# Nanobody mutations against a Hyphomicrobiales plasmid stabilization protein

Target, a plasmid stabilization protein: MTKAIVYSSRAREDVLDIWYWIAKNSGLSTADKIIEQIENRISRLADHPEMGPARPDIAETARMLVVERWLVLYATDGDAVRVVRVVDGVVDLRRVGWDV

Starting nanobody (VHH): QVQLQESGGGLVQPGSSLRLSCAASGFTISDALMHWVRQAPGKGPEWVSSISWRLGTKNYATSVKGRFSISRDNPSKTLYLQMNSLRPEDSAVYYCAALGLVTIGGIEVFGFYRGQGTQVTVSS

Predicted starting complex, target first:
């Protein structure tokens, strides 16, 4: 069963912030490619919503997908995968907001 | 084919005006943040302006506020940047970008899209 992929407002800001940071440090073309890689991995969650392991230490419904150095925090419910955050792997995950 | 395509750049003198256009093809914009980003030689990219496609909320970088005006035309799927009182420091390649929900072939998807850019050169 294919689920819809929904990005939270904060996850949209995260993606944009990642793009600007990479573009500044590595150039526009590299930024485009990395965002595409992140989006492609997230899109696989539509057919494989439990691909990322559960992370109840972050939140009861949390799952995490690793994409290179970035972490995609998401949850599944009914017919949707909700992307909650996209963060750098060096971030203290205990301090990441879970849209609570 | 999904594309954003900028046009309207050129070589102009200081104090001139230019209007940049950005046309979306191969998708329909549903709920996206539209951007103008510029990059001068040897510098990192600089955010210039944004407009919420659905709501029309506009924001500007301090360096262009009062001189540049962003707008969009939803029916023609076109984003504009009116640039007045151009200065040499405005010289750059200007890119448009979209982040958000678009519809491709009847399917709504989240994506980030950037055009190929249009050159603006302000010089005596």
């Amino acid at each position: 069963m294919t689920k819809a992929i929904v990005y939270s407002s904060r996850a949209r800001e995260d993606v944009l912030d990642i793009w600007y940071w990479i573009a500044k440090n590595s150039g526009l073309s590299t930024a485009d490619k990395i965002i595409e890689q992140i989006e492609n991995r997230i899109s696989r969650l539509a057919d494989h919503p439990e691909m990322g392991p559960a992370r109840p230490d972050i939140a009861e419904t949390a799952r995490m997908l690793v994409v290179e150095r970035w972490l995609v925090l998401y949850a599944t419910d009914g017919d949707a995968v909700r992307v909650v955050r996209v963060v750098d792997g060096v971030v203290d995950l205990r301090r990441v907001g879970w849209d609570v | 084919q999904v594309q954003l395509q900028e046009s309207g750049g050129g070589l102009v003198q200081p104090g001139s005006s230019l209007r940049l256009s950005c046309a979306a093809s191969g998708f329909t914009i549903s709920d996206a943040l539209m951007h103008w980003v510029r990059q001068a030689p040897g510098k990192g990219p600089e955010w210039v302006s944004s407009i919420s496609w659905r709501l029309g909320t506009k924001n500007y970088a301090t360096s262009v506020k009062g001189r540049f005006s962003i707008s969009r035309d939803n029916p023609s799927k076109t984003l504009y940047l009116q640039m007045n009182s151009l200065r040499p420091e405005d010289s750059a390649v200007y890119y448009c970008a979209a982040l958000g929900l678009v519809t491709i072939g009847g399917i709504e998807v989240f994506g980030f899209y950037r055009g190929q850019g249009t050159q603006v050169t302000v010089s005596s």

All structures and binding effects here are model predictions, not experimental findings. Numbering is sequential along each chain and follows no antibody scheme.

The site is mostly helical, with target Leu16, Trp19, Tyr20, Leu28 and Ile35 offering hydrophobic surface alongside charged Arg12, Asp32 and Glu39. A target strand includes Lys3, Ile5 and Tyr7. The nanobody engages mainly through CDR3 and its framework. Each candidate mutates the running best, initially the starting nanobody.

## 1. Gly111Ile

Gly111, in CDR3, only grazes target Glu39. Gly111Ile — predicted call: far worse. The binder has no reliable placement, perhaps because a β-branched side chain restricts the loop backbone. The starting design stays.

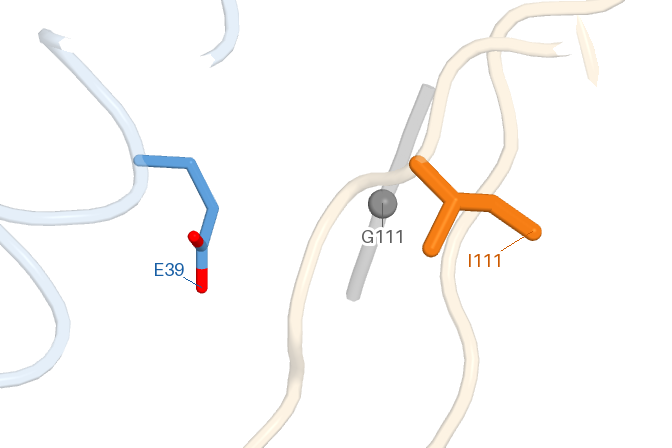
Gly111Ile beside target Glu39, with the old side chain gray, the new one orange and the target blue. Dashes in these pictures mark polar contacts in a single prediction; the text counts only contacts that most of the models share.

## 2. Leu99Gln/Gly111Arg

In CDR3, Leu99 rests on target Leu16, while Gly111 skims target Glu39. Predicted affinity annotation (Leu99Gln/Gly111Arg): improvement over the running best.

Gln99 still meets target Leu16 and also lies against target Arg12, hydrogen bonding to its backbone. Arg111 only brushes target Glu39 and Asn40. The hydrogen bond is a plausible cause, though neither mutation is isolated. Both carry forward.

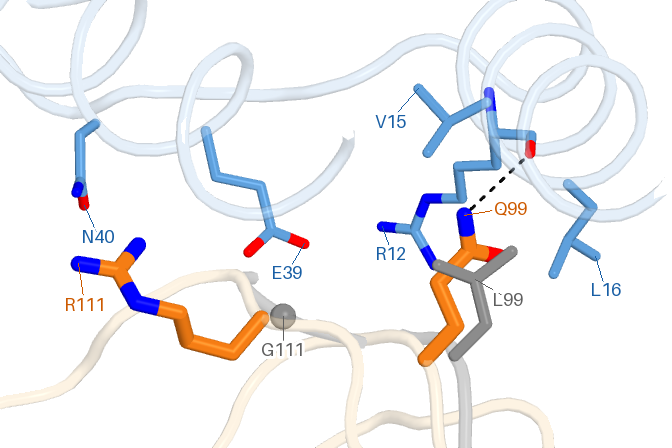
Leu99Gln/Gly111Arg with target Arg12, Leu16, Glu39 and Asn40.

## 3. Phe112Leu

Phe112, in CDR3, sits against target Leu16 and Trp19, with a backbone hydrogen bond to target Glu39. After Phe112Leu, the binder is predicted to hold the target more loosely than the running best does.

Leucine keeps the bond and target Trp19 but loses target Leu16, suggesting that it is too small to span both. Phe112 stays.

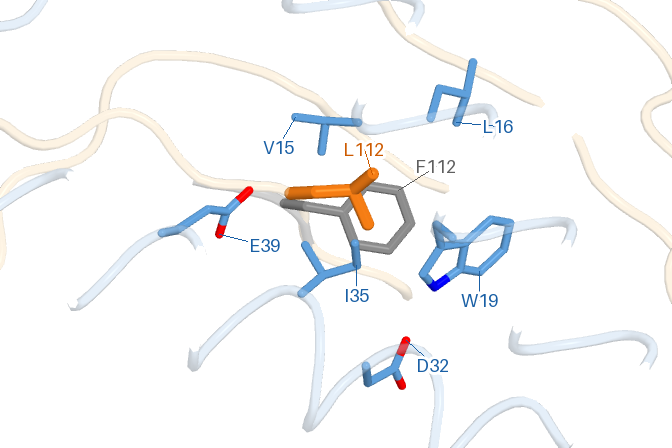
Phe112Leu among target Leu16, Trp19, Ile35 and Glu39.

## 4. Phe110Trp/Phe112Tyr

Phe110, in CDR3, contacts target Tyr7 and Arg12, and Phe112 spans target Leu16 and Trp19. Think of Phe110Trp/Phe112Tyr as a large downgrade to predicted binding.

The pose shifts, moving Trp110 onto target Val15, Ile35 and Glu39 and leaving Tyr112 in faint contact with target Asp32. Two enlarged rings may not fit together. The pair is dropped.

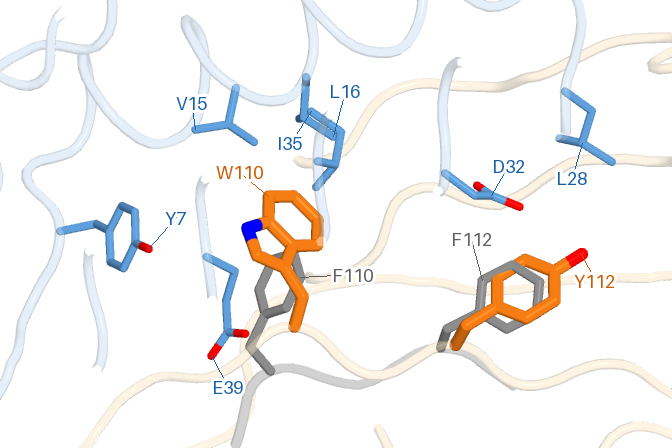
Phe110Trp/Phe112Tyr near target Val15, Asp32, Ile35 and Glu39, with the old binder laid onto the new pose.

## 5. Asp31Asn/Phe110Trp

Asp31, in CDR1, lightly touches target Arg12, and Phe110 lies on target Tyr7 and Arg12. The binder bearing Asp31Asn/Phe110Trp is expected to stick about as well as the running best.

Asn31 makes no lasting contact, while Trp110 keeps both of phenylalanine's partners. Tryptophan therefore seems tolerable when Phe112 remains. Neither mutation is kept.

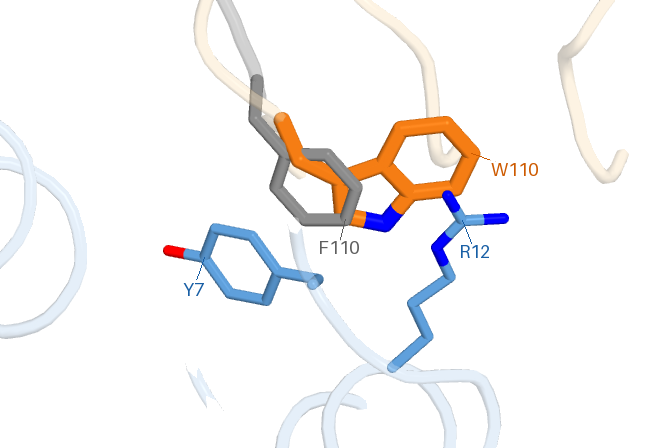
Phe110Trp beside target Tyr7 and Arg12.

## 6. Val109Thr

Val109, in CDR3, has no consistent target contact. Val109Thr strengthens predicted binding.

Thr109 settles on target Ile5, and binder Ile107 reaches target Ala46. Exchanging a methyl for a hydroxyl barely changes size, but may help seat the loop beside the target strand. Thr109 carries forward.

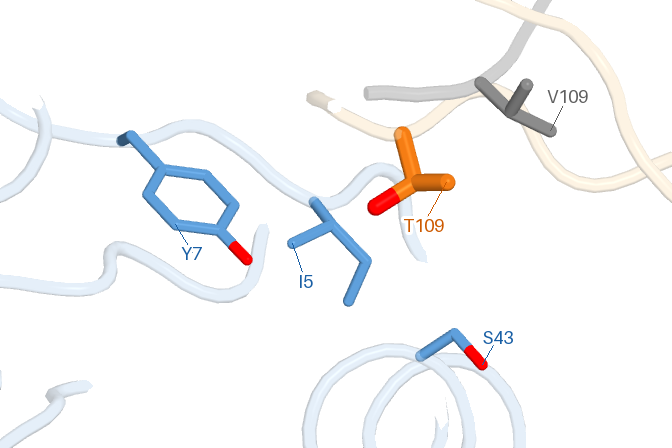
Val109Thr with target Ile5, Tyr7 and Ser43.

## 7. Phe110Tyr/Phe112Asp

Phe110 meets target Tyr7 and Arg12, while Phe112 covers target Leu16, Trp19 and Ile35. Phe110Tyr/Phe112Asp — predicted call: far worse.

No dependable pose emerges. Burying a carboxylate against that hydrophobic patch is the likelier problem, although the mutations are not separated. Both are discarded.

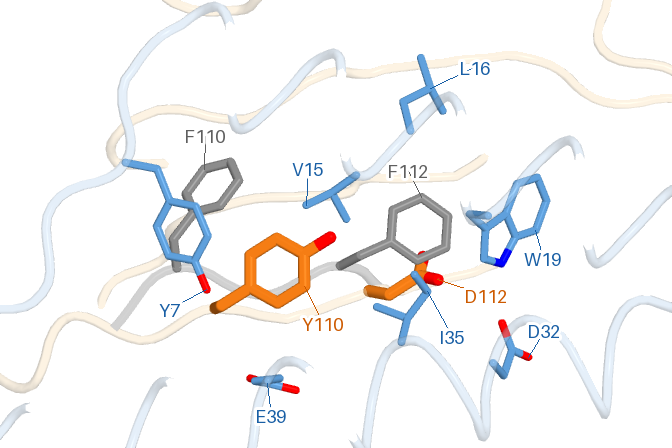
Phe110Tyr/Phe112Asp with target Tyr7, Leu16, Trp19 and Ile35.

## 8. Gln99Lys

Gln99 hydrogen bonds to the backbone of target Arg12 and leans on target Leu16. Predicted affinity annotation (Gln99Lys): steep decline from the running best.

The binder docks differently, with Lys99 against target Trp19. A positive charge probably sits poorly near target Arg12, where the neutral amide fits. Gln99 stays.

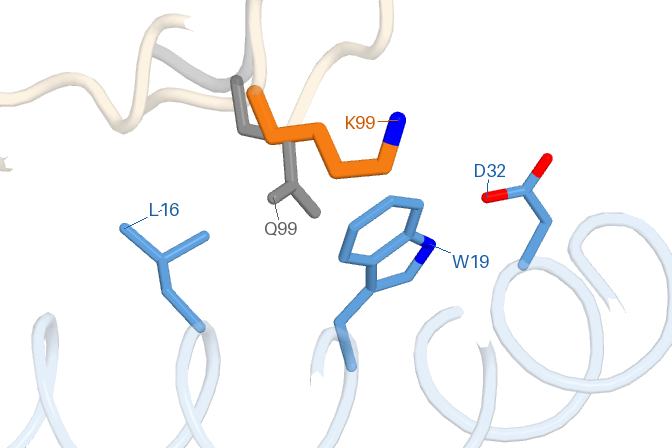
Gln99Lys near target Leu16, Trp19 and Asp32, with the old binder laid onto the new pose.

## 9. His35Leu/Phe110Gln/Phe112Tyr

His35, in CDR1, contacts target Leu16. Phe110 lies on target Tyr7 and Arg12, and Phe112 on target Leu16, Trp19 and Ile35. After His35Leu/Phe110Gln/Phe112Tyr, the modelled binder holds on more tightly than the running best does.

Gln110 preserves the packing and adds a hydrogen bond to target Arg12. Tyr112 still spans target Leu16 and Trp19, while binder Leu35 only grazes the former. Binder Gly106 gains a backbone pairing with target Lys3. A slimmer residue at 110 may make room for tyrosine, but the credit belongs to the set. All three carry forward.

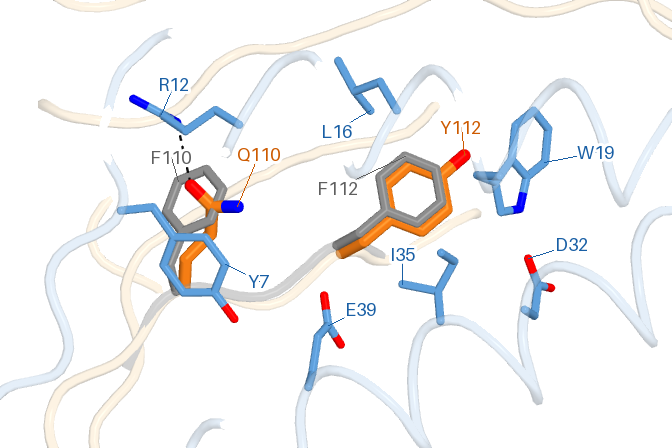
Phe110Gln/Phe112Tyr with target Tyr7, Arg12, Leu16 and Trp19.

## 10. Thr109Leu

Thr109 rests on target Ile5. Think of Thr109Leu as a major downgrade to computed binding.

Leu109 touches target Ile5 and Ser43, but backbone hydrogen bonds vanish between binder Gly106 and target Lys3, and between binder Glu108 and target Lys3 and Ile5. The larger side chain probably pries the loop off the strand. Thr109 stays.

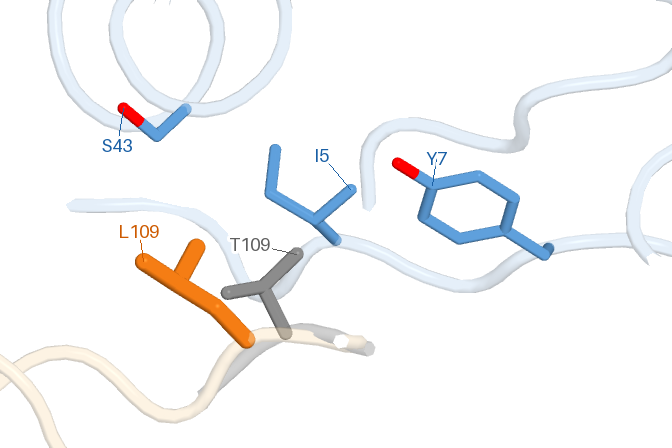
Thr109Leu beside target Ile5, Tyr7 and Ser43.

## 11. Gln110Phe

Gln110 lies against target Tyr7 and Arg12, hydrogen bonding to the latter. The binder bearing Gln110Phe is predicted to stick far worse than the running best.

The ring loses that bond and extends to target Val15, Leu16 and Glu39. The pose shifts, costing framework contacts with target Trp19, Lys24 and Leu28. As in candidate 4, a ring at 110 appears to conflict with Tyr112. Gln110 stays.

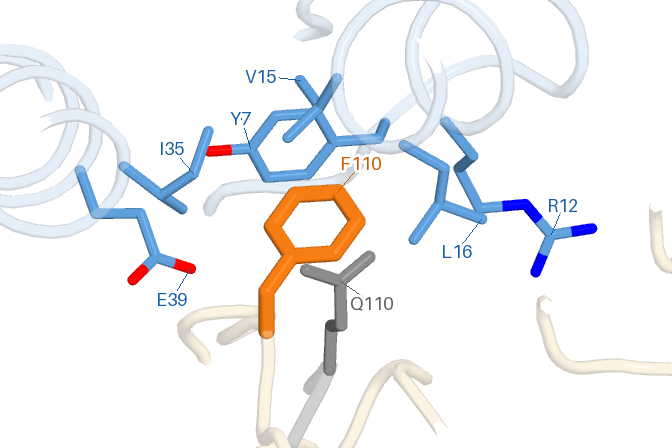
Gln110Phe among target Tyr7, Arg12, Val15 and Glu39, with the old binder laid onto the new pose.

## 12. Gln99Phe

Gln99 touches target Leu16 and now bonds to target Arg12 through both backbone and side chain. Gln99Phe greatly weakens predicted binding.

Phe99 contacts target Val15, Leu16 and Trp19, but the bonds to target Arg12 disappear, as does the loop's pairing with target Lys3. Extra hydrophobic contact apparently cannot replace them. The mutation is dropped.

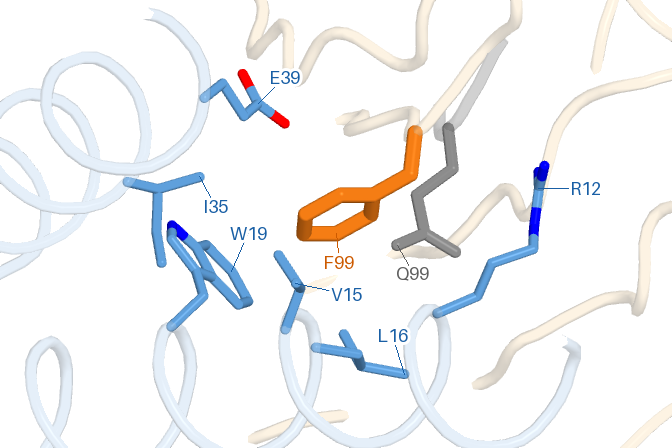
Gln99Phe with target Arg12, Val15, Leu16 and Trp19.

## 13. Gln99Glu/Tyr112Asp

Gln99 bonds to target Arg12, and Tyr112 covers target Leu16 and Trp19. Gln99Glu/Tyr112Asp — predicted call: far worse.

The binder cannot be placed with confidence. Glutamate lacks the amide's hydrogen bond donor, and aspartate brings charge to a hydrophobic patch near target Asp32 and Glu39. Either could be responsible, and neither is kept.

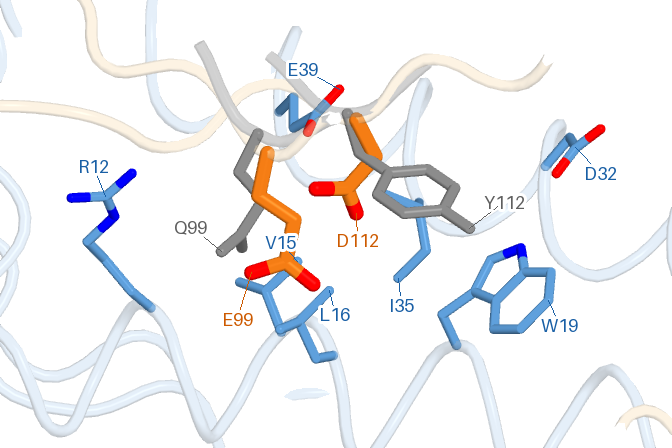
Gln99Glu/Tyr112Asp near target Arg12, Trp19, Asp32 and Glu39, with the variant laid onto the earlier pose.

## 14. Leu35Tyr/Ile107Glu/Tyr112Ile

Leu35 skims target Leu16, CDR3's Ile107 meets target Ala46, and Tyr112 spans target Leu16 and Trp19. Predicted affinity annotation (Leu35Tyr/Ile107Glu/Tyr112Ile): large decline from the running best.

Tyr35 now covers target Leu16 and Trp19, Ile112 sits on target Trp19 and Ile35, and Glu107 finds no steady partner. Binder Gln99 loses target Leu16 and a bond to target Arg12, possibly crowded out by the new tyrosine. The set is discarded.

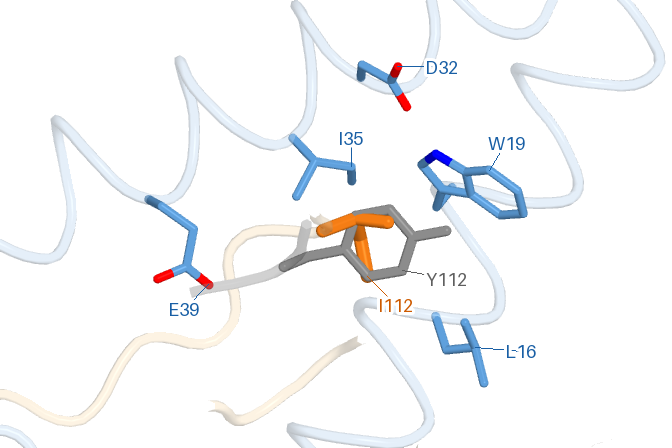
Tyr112Ile among target Leu16, Trp19 and Ile35.

## 15. Asp31Ala/Gln99Tyr

Asp31 and Gln99 both hydrogen bond to target Arg12. After Asp31Ala/Gln99Tyr, the binder is expected to hold on far more loosely than the running best does.

Ala31 loses steady contact. Tyr99 touches target Arg12, Val15 and Leu16 and bonds to target Glu39, but binder Gln110 loses its bond to target Arg12, and the pairing with target Lys3 goes. Disruption of this polar network likely outweighs the gains. Neither mutation is kept.

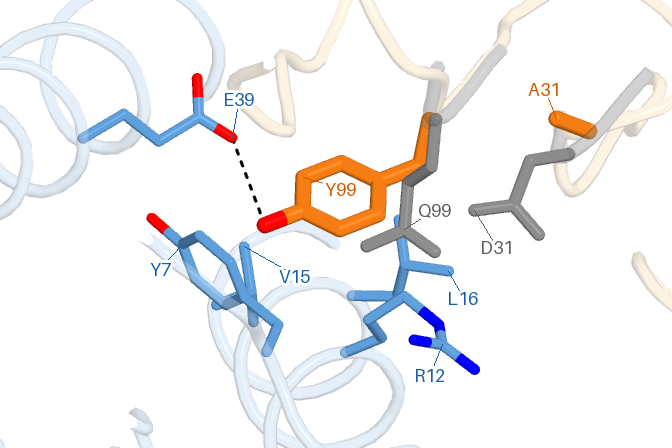
Asp31Ala/Gln99Tyr with target Arg12, Val15, Leu16 and Glu39.

## 16. Gln99Tyr/Glu108Leu

Gln99 engages target Arg12 and Leu16, while CDR3's Glu108 pairs backbone to backbone with target Lys3 and Ile5. Think of Gln99Tyr/Glu108Leu as a severe downgrade to modelled binding.

There is no trustworthy pose to explain the result. Tyr99, shared with candidate 15, is a suspect, and the effect of Leu108 remains unknown. Both are dropped.

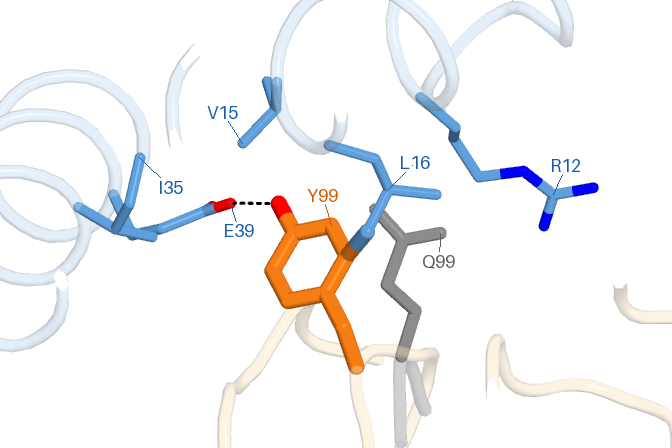
Gln99Tyr beside target Arg12, Val15, Leu16 and Glu39.

## 17. Gln110Tyr/Arg111Lys/Tyr112Asp

Gln110 bonds to target Arg12, Arg111 lies on target Glu39 and bonds to target Asn40, and Tyr112 covers target Leu16 and Trp19. The binder bearing Gln110Tyr/Arg111Lys/Tyr112Asp is predicted to stick far worse than the running best.

Its placement is uncertain, as with every Asp112 variant, which again suggests that the hydrophobic patch resists a carboxylate. The running best stands.

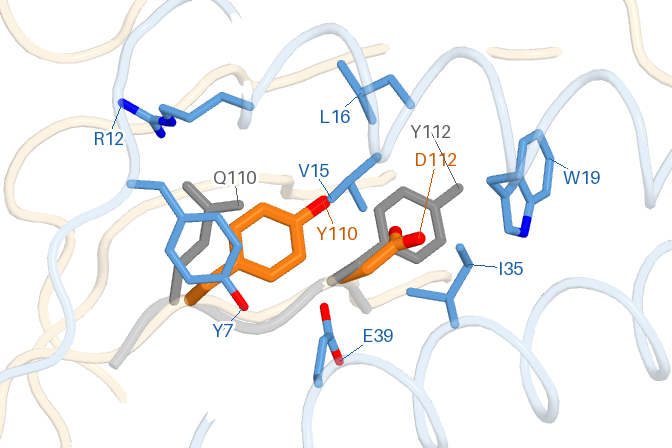
Gln110Tyr/Tyr112Asp near target Tyr7, Arg12, Leu16 and Trp19, with the variant laid onto the earlier pose.

## 18. Ala32Trp/Leu35Tyr/Gln99Val

In CDR1, Ala32 grazes target Arg12 and Leu35 grazes target Leu16. Binder Gln99 engages both target residues. Ala32Trp/Leu35Tyr/Gln99Val sharply weakens computed binding.

No convincing complex forms. The large rings may crowd the helix, and valine has no side-chain hydrogen bond to offer. None carries forward.

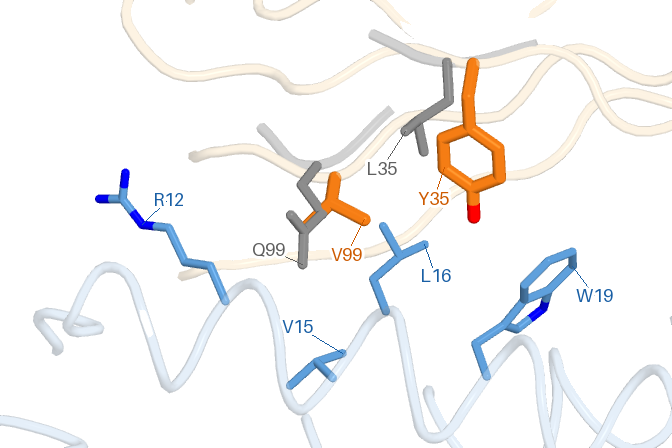
Leu35Tyr/Gln99Val with target Arg12, Val15, Leu16 and Trp19.

## 19. Gln99Met/Thr109Val/Tyr112Ile

Gln99 bonds to target Arg12, Thr109 touches target Ile5, and Tyr112 spans target Leu16 and Trp19. Gln99Met/Thr109Val/Tyr112Ile — predicted call: far worse.

Met99 meets target Arg12 and Val15 without hydrogen bonding, Val109 moves to target Ser43, and Ile112 rests on target Trp19 and Ile35. Backbone pairing with target Lys3 and Ile5 is lost. Nonpolar contacts seem a poor exchange for these bonds, and the set is dropped.

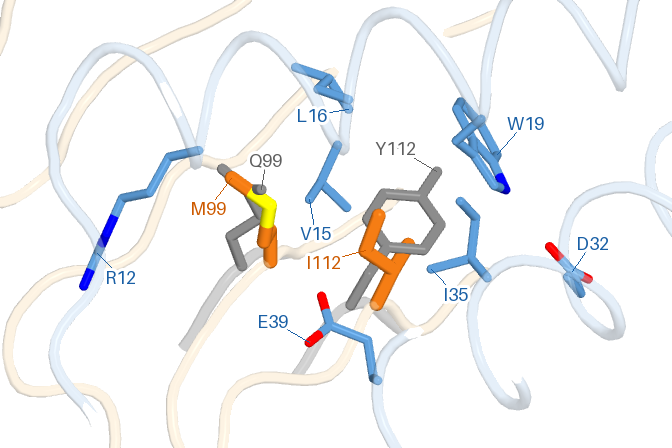
Gln99Met/Tyr112Ile with target Arg12, Val15, Trp19 and Ile35.

## Final design

Candidate 9 is the overall best: QVQLQESGGGLVQPGSSLRLSCAASGFTISDALMLWVRQAPGKGPEWVSSISWRLGTKNYATSVKGRFSISRDNPSKTLYLQMNSLRPEDSAVYYCAAQGLVTIGGIETQRYYRGQGTQVTVSS

It carries His35Leu/Leu99Gln/Val109Thr/Phe110Gln/Gly111Arg/Phe112Tyr and is predicted to bind far better than the starting nanobody, with a confidently modelled interface.

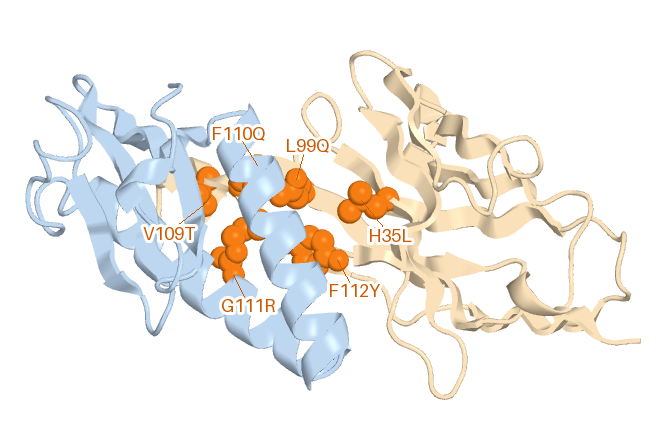
The final complex, with the target pale blue, the binder pale orange and side chains that differ from the start as orange spheres.

## What this target wants

Around target Arg12, the predictions favor neutral amides that both pack and hydrogen bond, namely binder Gln99 and Gln110. Over target Leu16 and Trp19 they favor an aromatic ring at binder 112, either phenylalanine or, alongside Gln110, tyrosine. At binder 109 they favor small, polar threonine, which is compatible with backbone pairing from binder Gly106 and Glu108 to the target strand. Binder Arg111 reaches target Glu39 and Asn40, though its separate contribution, like that of binder Leu35, is untested.

The unmutated framework carries the rest. Binder Val37, Gln39, Pro45, Tyr95 and Arg114 cover the surface around target Trp19 and Leu28, and Arg114 forms a salt bridge with target Asp32.

The predictions disfavor lysine or aromatic rings at binder 99, leucine at 109, isoleucine at 111, aliphatic or acidic residues at 112, and a ring at 110 combined with Tyr112. Added packing does not appear to repay the loss of hydrogen bonds to target Arg12 or to the target strand.